Side-chain changes in a minibinder against a DUF35 protein

The binder covers a strand edge and an adjoining patch of aromatic and valine side chains on its target, a DUF35 domain-containing protein from Actinomycetes. Its first helix lies across the patch, and its first strand pairs with the edge.

Target sequence: MSTARPLPLRHPEDREHLDGAVRGELRIPVCHTCGQEFWPPGPVCPRDFGRDLGWVTDRGTGTVNAWVRFHKQYFTGDVVPYTVVQVDLDSGPRLTTTWAGGTDPEIGGPVAVSFRAVDDGVVLPEFGPVTT

Starting binder, 79 residues: GDDGLGAALTAAIDHFWETAPADFEDLEDVEVEAFPRSRGRVRVSRVRIPYSPAEIRRASGYAELDRMVEVAVADYRRQ

Backbone model:
């Protein structure tokens, strides 16, 4: 039986990412010691275990590593089928978002972030094809 | 060989990371494609995820998540 989709959790570690999306920015955690951008957010750098962390506005470009099309409605209000894409950002981190394109993602294809408003003032990043 | 199922399941689980219901245990009726592209698209009727949403949310990064997914892939392949 389907249940209503919850809004994204607002953990302290995720707040800047979600606030950034409202501003139209892809905010990604960065280690100030080694310069590595990483995902998901956390209390330490995954490379050097340091705690001198911050956030940068990522360019929001990358390539498709994988995609999944869901045909089952897990949450009330979801329109099936819908597509989720796993993106390797050019900057290094890997992210998973809903797919914003009108046609299927292409493995290895270039993608860019956009931002979709959902209910109650929440904005989520999505990736879609880079148009020329 | 690897038909991209692991990468696609990682994406699916990552998608559900923060929003998965407490009773989430499988993915049903999904189409997948992943790098490398050599195997094309796969339609999967059901894949049991042998980890709770809480366990998935505690994963410390993609290395741990990939290990969790390897277990699910192995189970699926025995079907």
């Amino acid at each position: 039986m389907s249940t209503a989709r919850p809004l994204p959790l607002r953990h302290p570690e995720d707040r800047e990412h979600l606030d950034g999306a409202v501003r139209g920015e892809l905010r990604i955690p960065v280690c100030h010691t080694c310069g590595q951008e990483f995902w998901p957010p956390g209390p330490v750098c995954p490379r050097d275990f340091g705690r001198d962390l911050g956030w940068v506005t990522d360019r929001g470009t990358g390539t498709v590593n994988a995609w999944v099309r869901f045909h089952k409605q897990y949450f009330t209000g979801d329109v099936v089928p819908y597509t989720v894409v796993q993106v390797d950002l050019d900057s290094g981190p890997r992210l998973t978002t809903t797919w914003a394109g009108g046609t299927d993602p292409e493995i290895g294809g270039p993608v860019a972030v956009s931002f979709r408003a959902v209910d109650d003032g929440v904005v989520l990043p999505e990736f879609g094809p880079v148009t020329t | 060989g690897d038909d991209g199922l692991g990468a696609a399941l990682t994406a699916a689980i990552d998608h559900f990371w923060e929003t998965a219901p407490a009773d989430f245990e499988d993915l049903e009726d999904v189409e997948v494609e992943a790098f490398p592209r050599s195997r094309g698209r796969v339609r999967v009727s059901r894949v049991r995820i042998p980890y709770s949403p809480a366990e998935i949310r505690r994963a410390s990064g993609y290395a741990e998540l990939d290990r969790m997914v390897e277990v699910a892939v192995a189970d699926y392949r025995r079907q």

Every structure, gain, loss and neutral effect here is a computational estimate, not a measurement. Each candidate is built on the running best, initially the starting binder. Changed residues belong to the binder, and their contact partners to the target.

The first candidate is A11F+R41E. Helix residue Ala11 rests against Gln86, while Arg41, on the second strand, touches Trp67 and pairs with Asp104. With both changes introduced, predicted affinity falls sharply. No reliable pose emerges, so contacts cannot explain the loss.

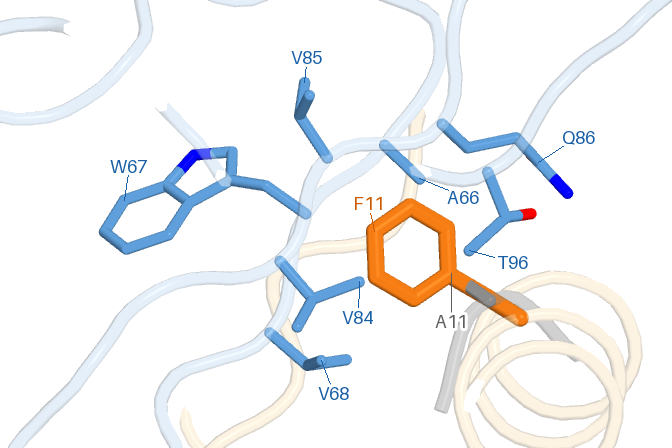
A11F near target Val68, Val84 and Gln86, with the old side chain gray, the new one orange and target residues blue. The close-ups each come from a single predicted structure, whose polar contacts are dashed; the discussion ignores those that don't recur across predictions.

In A12D+Y62Q, Ala12 starts against Val68 and Phe70, and Tyr62, in the third helix, hydrogen-bonds to the Arg94 backbone. Modelled binding deteriorates greatly. The placement is uncertain, but burying a charge against hydrophobic residues is a plausible cost.

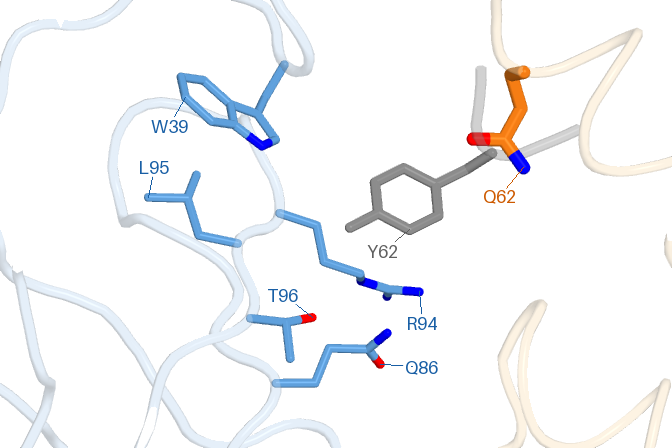
Y62Q laid onto the earlier pose, near target Trp39 and Arg94.

A12L+E18L changes the same alanine along with Glu18, which bonds to the Leu9 backbone but sits near the target's like-charged Asp14. This variant is expected to bind less tightly than the running best. Leu12 keeps only Phe70, Leu18 makes little contact, and the binder shifts, perhaps to accommodate the bulk.

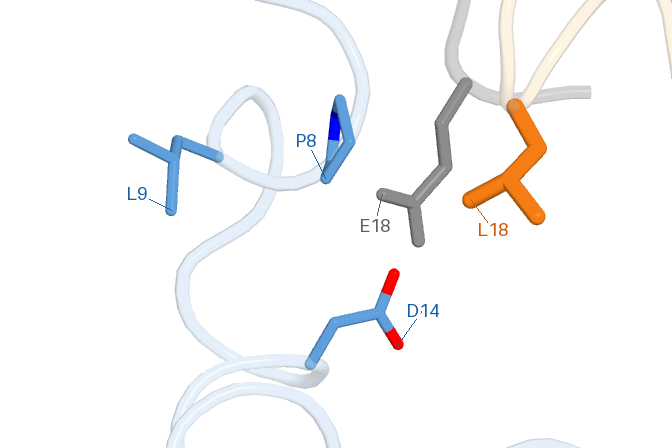
E18L beside target Pro8, Leu9 and Asp14.

A8L+E31F replaces Ala8, which grazes the target's edge strand, and Glu31, which holds Arg69 by backbone pairing and a salt bridge and also bonds to His71. The prediction is far weaker binding. No dependable pose results; helix crowding or lost polar bonds could be responsible.

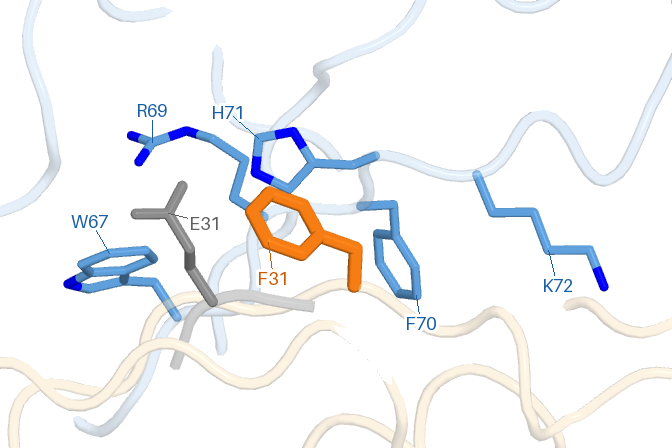
E31F laid onto the earlier pose, near target Trp67, Arg69 and His71.

A11M+D29A alters the alanine beside Gln86 and loop residue Asp29, whose backbone pairs with His71. Built into the running best, these changes greatly loosen computed binding. The pose is again unresolved. Both enlargements of position 11 accompany large losses, suggesting limited room, though neither is isolated.

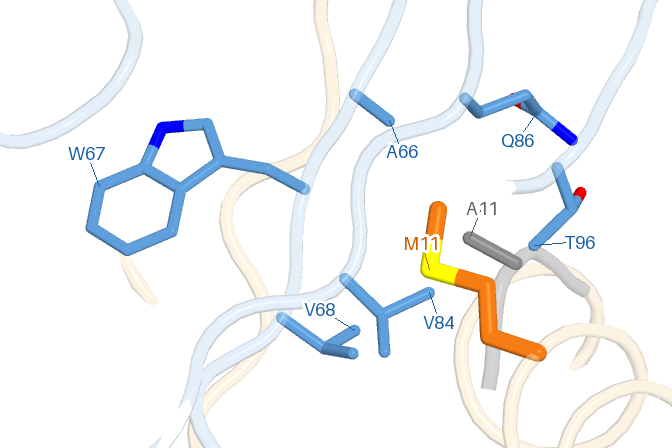
A11M near target Val84, Gln86 and Thr96.

E18A+R43M removes the glutamate bonded to Leu9 and a second-strand arginine lying against His71. All told, the variant is predicted to bind more weakly. Ala18 only skims the target and Met43 finds no lasting partner, so the old contacts seem to go unreplaced.

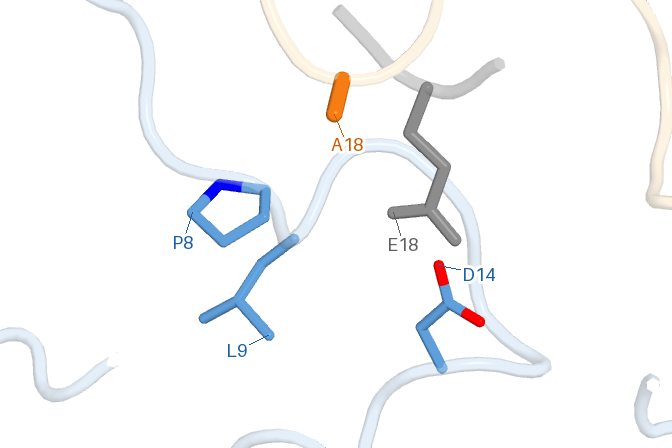
E18A beside target Pro8, Leu9 and Asp14.

In A7D+V30M, helix residue Ala7 initially just brushes Asn65, Ala66 and Gln86, and loop residue Val30 sits on Val68 and Phe70. With this pair introduced, predicted affinity rises, making it the running best. Asp7 hydrogen-bonds to Asn65, reaches Gln86 through its backbone and forms a salt bridge with Arg94. Met30 keeps Phe70 as the pose shifts. A carboxylate suits this polar, positively charged corner and probably contributes.

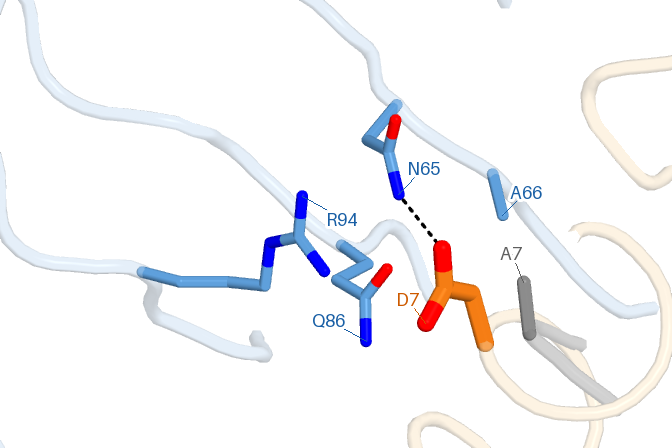
A7D among target Asn65, Gln86 and Arg94.

F24L+A34G changes loop residue Phe24, which leans on Tyr74, and strand residue Ala34, now in faint contact with Trp67 and Val68. Computed binding deteriorates severely. Leu24 moves to Phe75, while Gly34 remains marginal. Glycine's flexibility may destabilize the pairing strand.

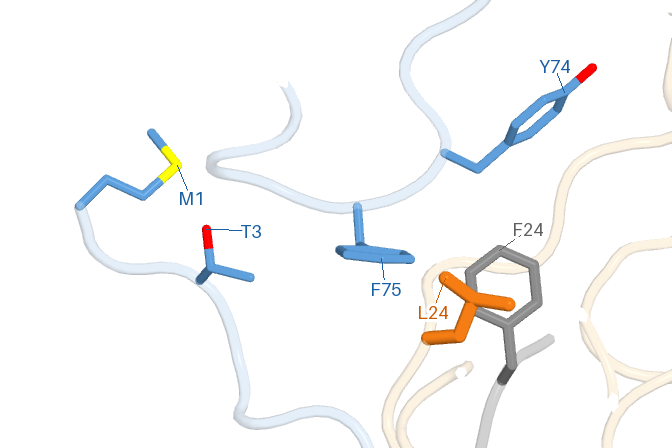
F24L near target Tyr74 and Phe75.

T19F+F24L combines that same loop change with replacement of Thr19, which scarcely reaches Arg5, Pro6 and Phe75. This variant is expected to bind about as tightly as the running best, which stays. Phe19 meets Pro6, Pro8 and Leu124, and Leu24 again meets Phe75. This points toward Gly34 in the previous loss, unless Phe19 is offsetting a cost of Leu24.

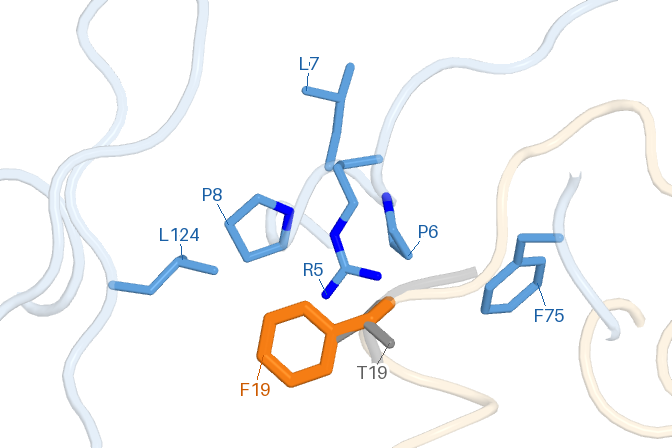
T19F near target Pro6, Pro8 and Leu124.

In H15L+R37Y, His15 begins against Val84, and strand residue Arg37 bonds to Asn65 and the Val64 backbone while touching Ile107. The affinity estimate drops steeply. Leu15 contacts Phe70, Tyr82 and Val84, but Tyr37 retains only Ile107. Added hydrophobic contact apparently cannot repay the lost hydrogen bonds.

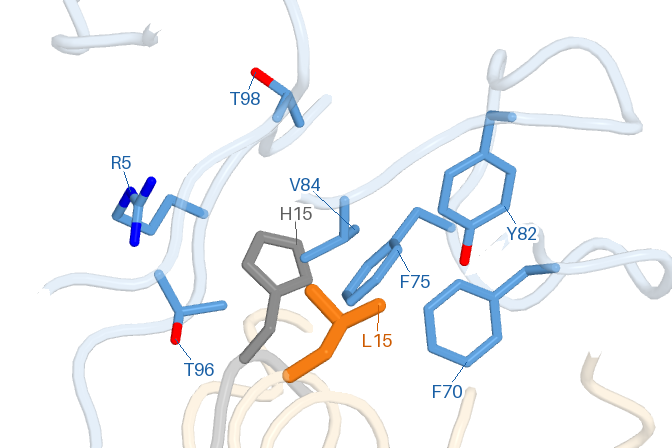
H15L among target Phe70, Tyr82 and Val84.

M30V+Y62P restores valine where Met30 touches Phe70 and replaces Tyr62, now against Pro40. These changes tighten modelled binding and are carried forward. Val30 makes only light contact and Pro62 keeps Pro40, while binder His15 regains Phe70 and hydrogen-bonds to Tyr82. The benefit may be indirect, since the changed sites do not explain it.

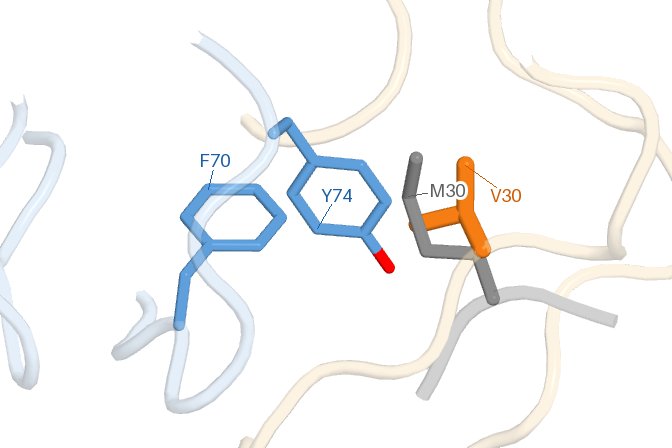
M30V near target Phe70 and Tyr74.

A11G+F24Y alters Ala11, now barely reaching Val84, Gln86 and Thr96, and Phe24, now on Phe75. Overall, the variant is predicted to bind more weakly. Tyr24 adds a hydrogen bond to the Tyr74 backbone and Gly11 gains nothing. Glycine's poor helix propensity may outweigh the new bond.

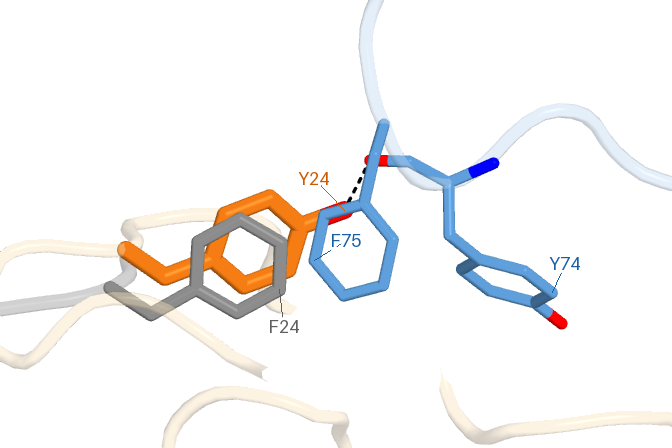
F24Y beside target Tyr74 and Phe75.

In A12M+R37Y, Ala12 starts on Phe70 and Arg37 now only grazes Ile107. With these introduced, computed affinity falls a long way. Met12 keeps Phe70 and Tyr37 meets Asn65 and Ile107, but contacts elsewhere with target His11, Lys72 and Phe75 disappear. Every replacement of Ala12 accompanies a loss, consistent with a preference for smallness, although Tyr37 is also a repeated suspect.

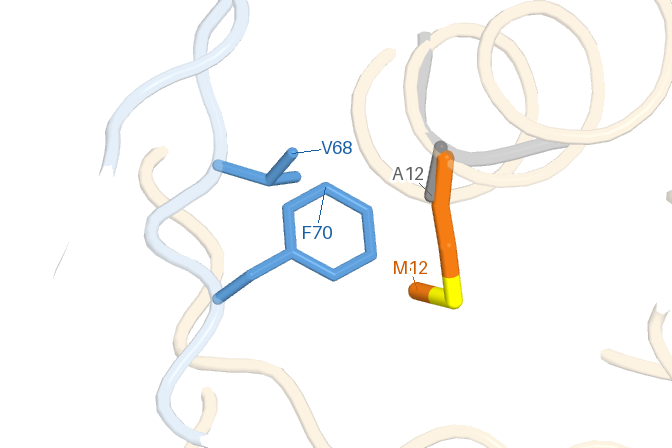
A12M beside target Val68 and Phe70.

D23L+D29I replaces two loop aspartates that lightly touch Leu9 and Tyr74, respectively. Predicted binding deteriorates. Neither hydrophobic side chain finds a firm partner, and the aspartates may better support the loop's shape.

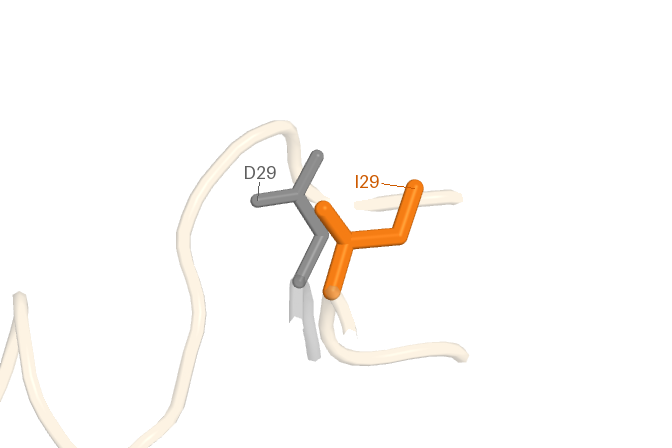
D29I, with no target residue close enough to draw.

In D26Y+E31K, loop residue Asp26 begins in a salt bridge with Lys72, and the Glu31 backbone bonds to Tyr74. This variant is expected to bind far less tightly. Tyr26 has no stable contact, while Lys31 pairs with the His71 backbone. Removing two acids near target Lys72 probably spoils the charge match.

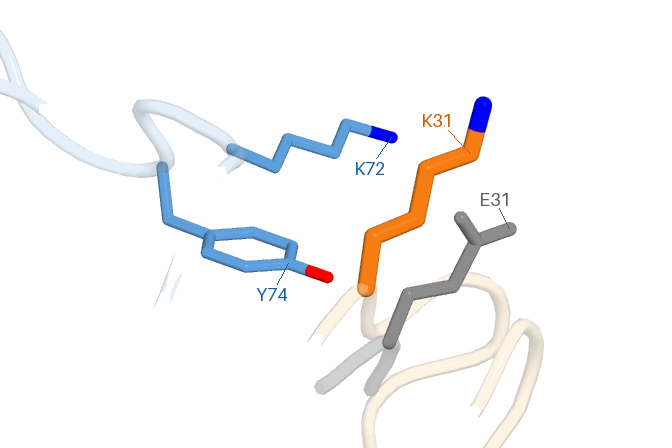
E31K near target Lys72 and Tyr74.

W17Y+T19Y changes helix residues Trp17, which contacts His11 and Pro40, and Thr19, which skims Arg10 and Phe75. Predicted affinity is about level, and the running best stays. Tyr17 moves to Arg10, and Tyr19 touches Phe75 and Leu124 and bonds to the Leu7 and Thr96 backbones. Losses elsewhere, including binder His15's bond to Tyr82, may cancel these gains.

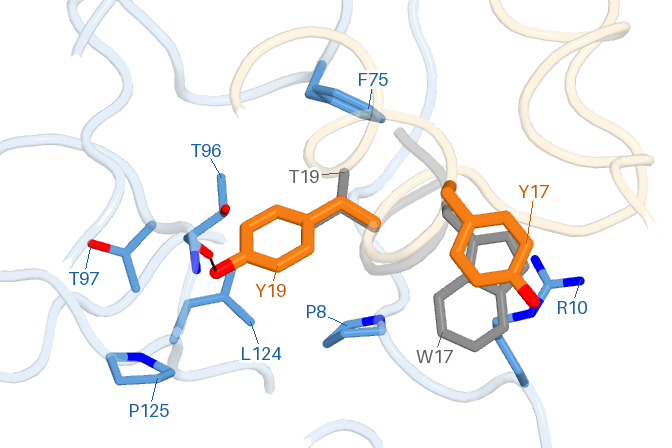
W17Y+T19Y near target Arg10, Phe75, Thr96 and Leu124.

D26N+P36Y replaces the aspartate paired with Lys72 and a strand proline lacking any steady contact. Built into the running best, the pair tightens predicted binding and is kept. Asn26 bonds to the Tyr74 backbone, Tyr36 brushes Ala66 and Ile107, and binder Phe35 gains backbone pairing with Trp67. Removing proline may let the strand pair more regularly, while asparagine, unlike tyrosine at 26, trades the salt bridge for another bond.

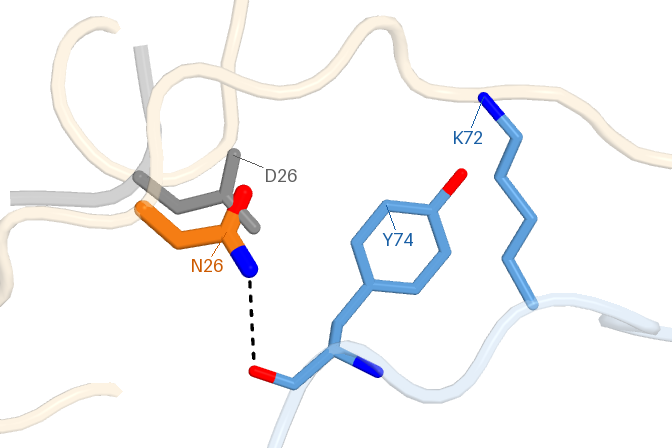
D26N beside target Lys72 and Tyr74.

The overall best is this design, A7D+D26N+P36Y+Y62P relative to the start, with far better predicted binding.

Final sequence: GDDGLGDALTAAIDHFWETAPADFENLEDVEVEAFYRSRGRVRVSRVRIPYSPAEIRRASGPAELDRMVEVAVADYRRQ

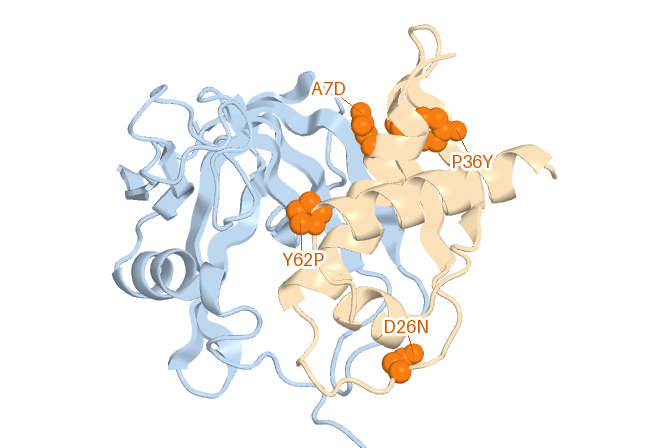
The final complex, with the target pale blue, the binder pale orange and side chains that differ from the start as orange spheres.

The predictions favor a binder helix with an acid at 7 facing target Asn65 and Arg94, alanines at 11 and 12, and the rings of His15 and Phe16 covering the patch around target Phe70. Binder Trp17 and Glu18 hold the target's Arg10 and His11 loop, and a polar side chain at 26 reaches the backbone of target Tyr74.

Along the binder strand, they favor glutamates at 31 and 33 opposite target Lys72 and Arg69, hydrophobic residues at 32 and 35, and intact backbone pairing. Proline is accepted at 62, against target Pro40. They disfavor bulk or charge at 12, bulk at 11, glycine in the contacting helix or strand, tyrosine at 37, and hydrophobic replacements for the loop's acids. Because changes come in pairs, each single-position preference remains an inference.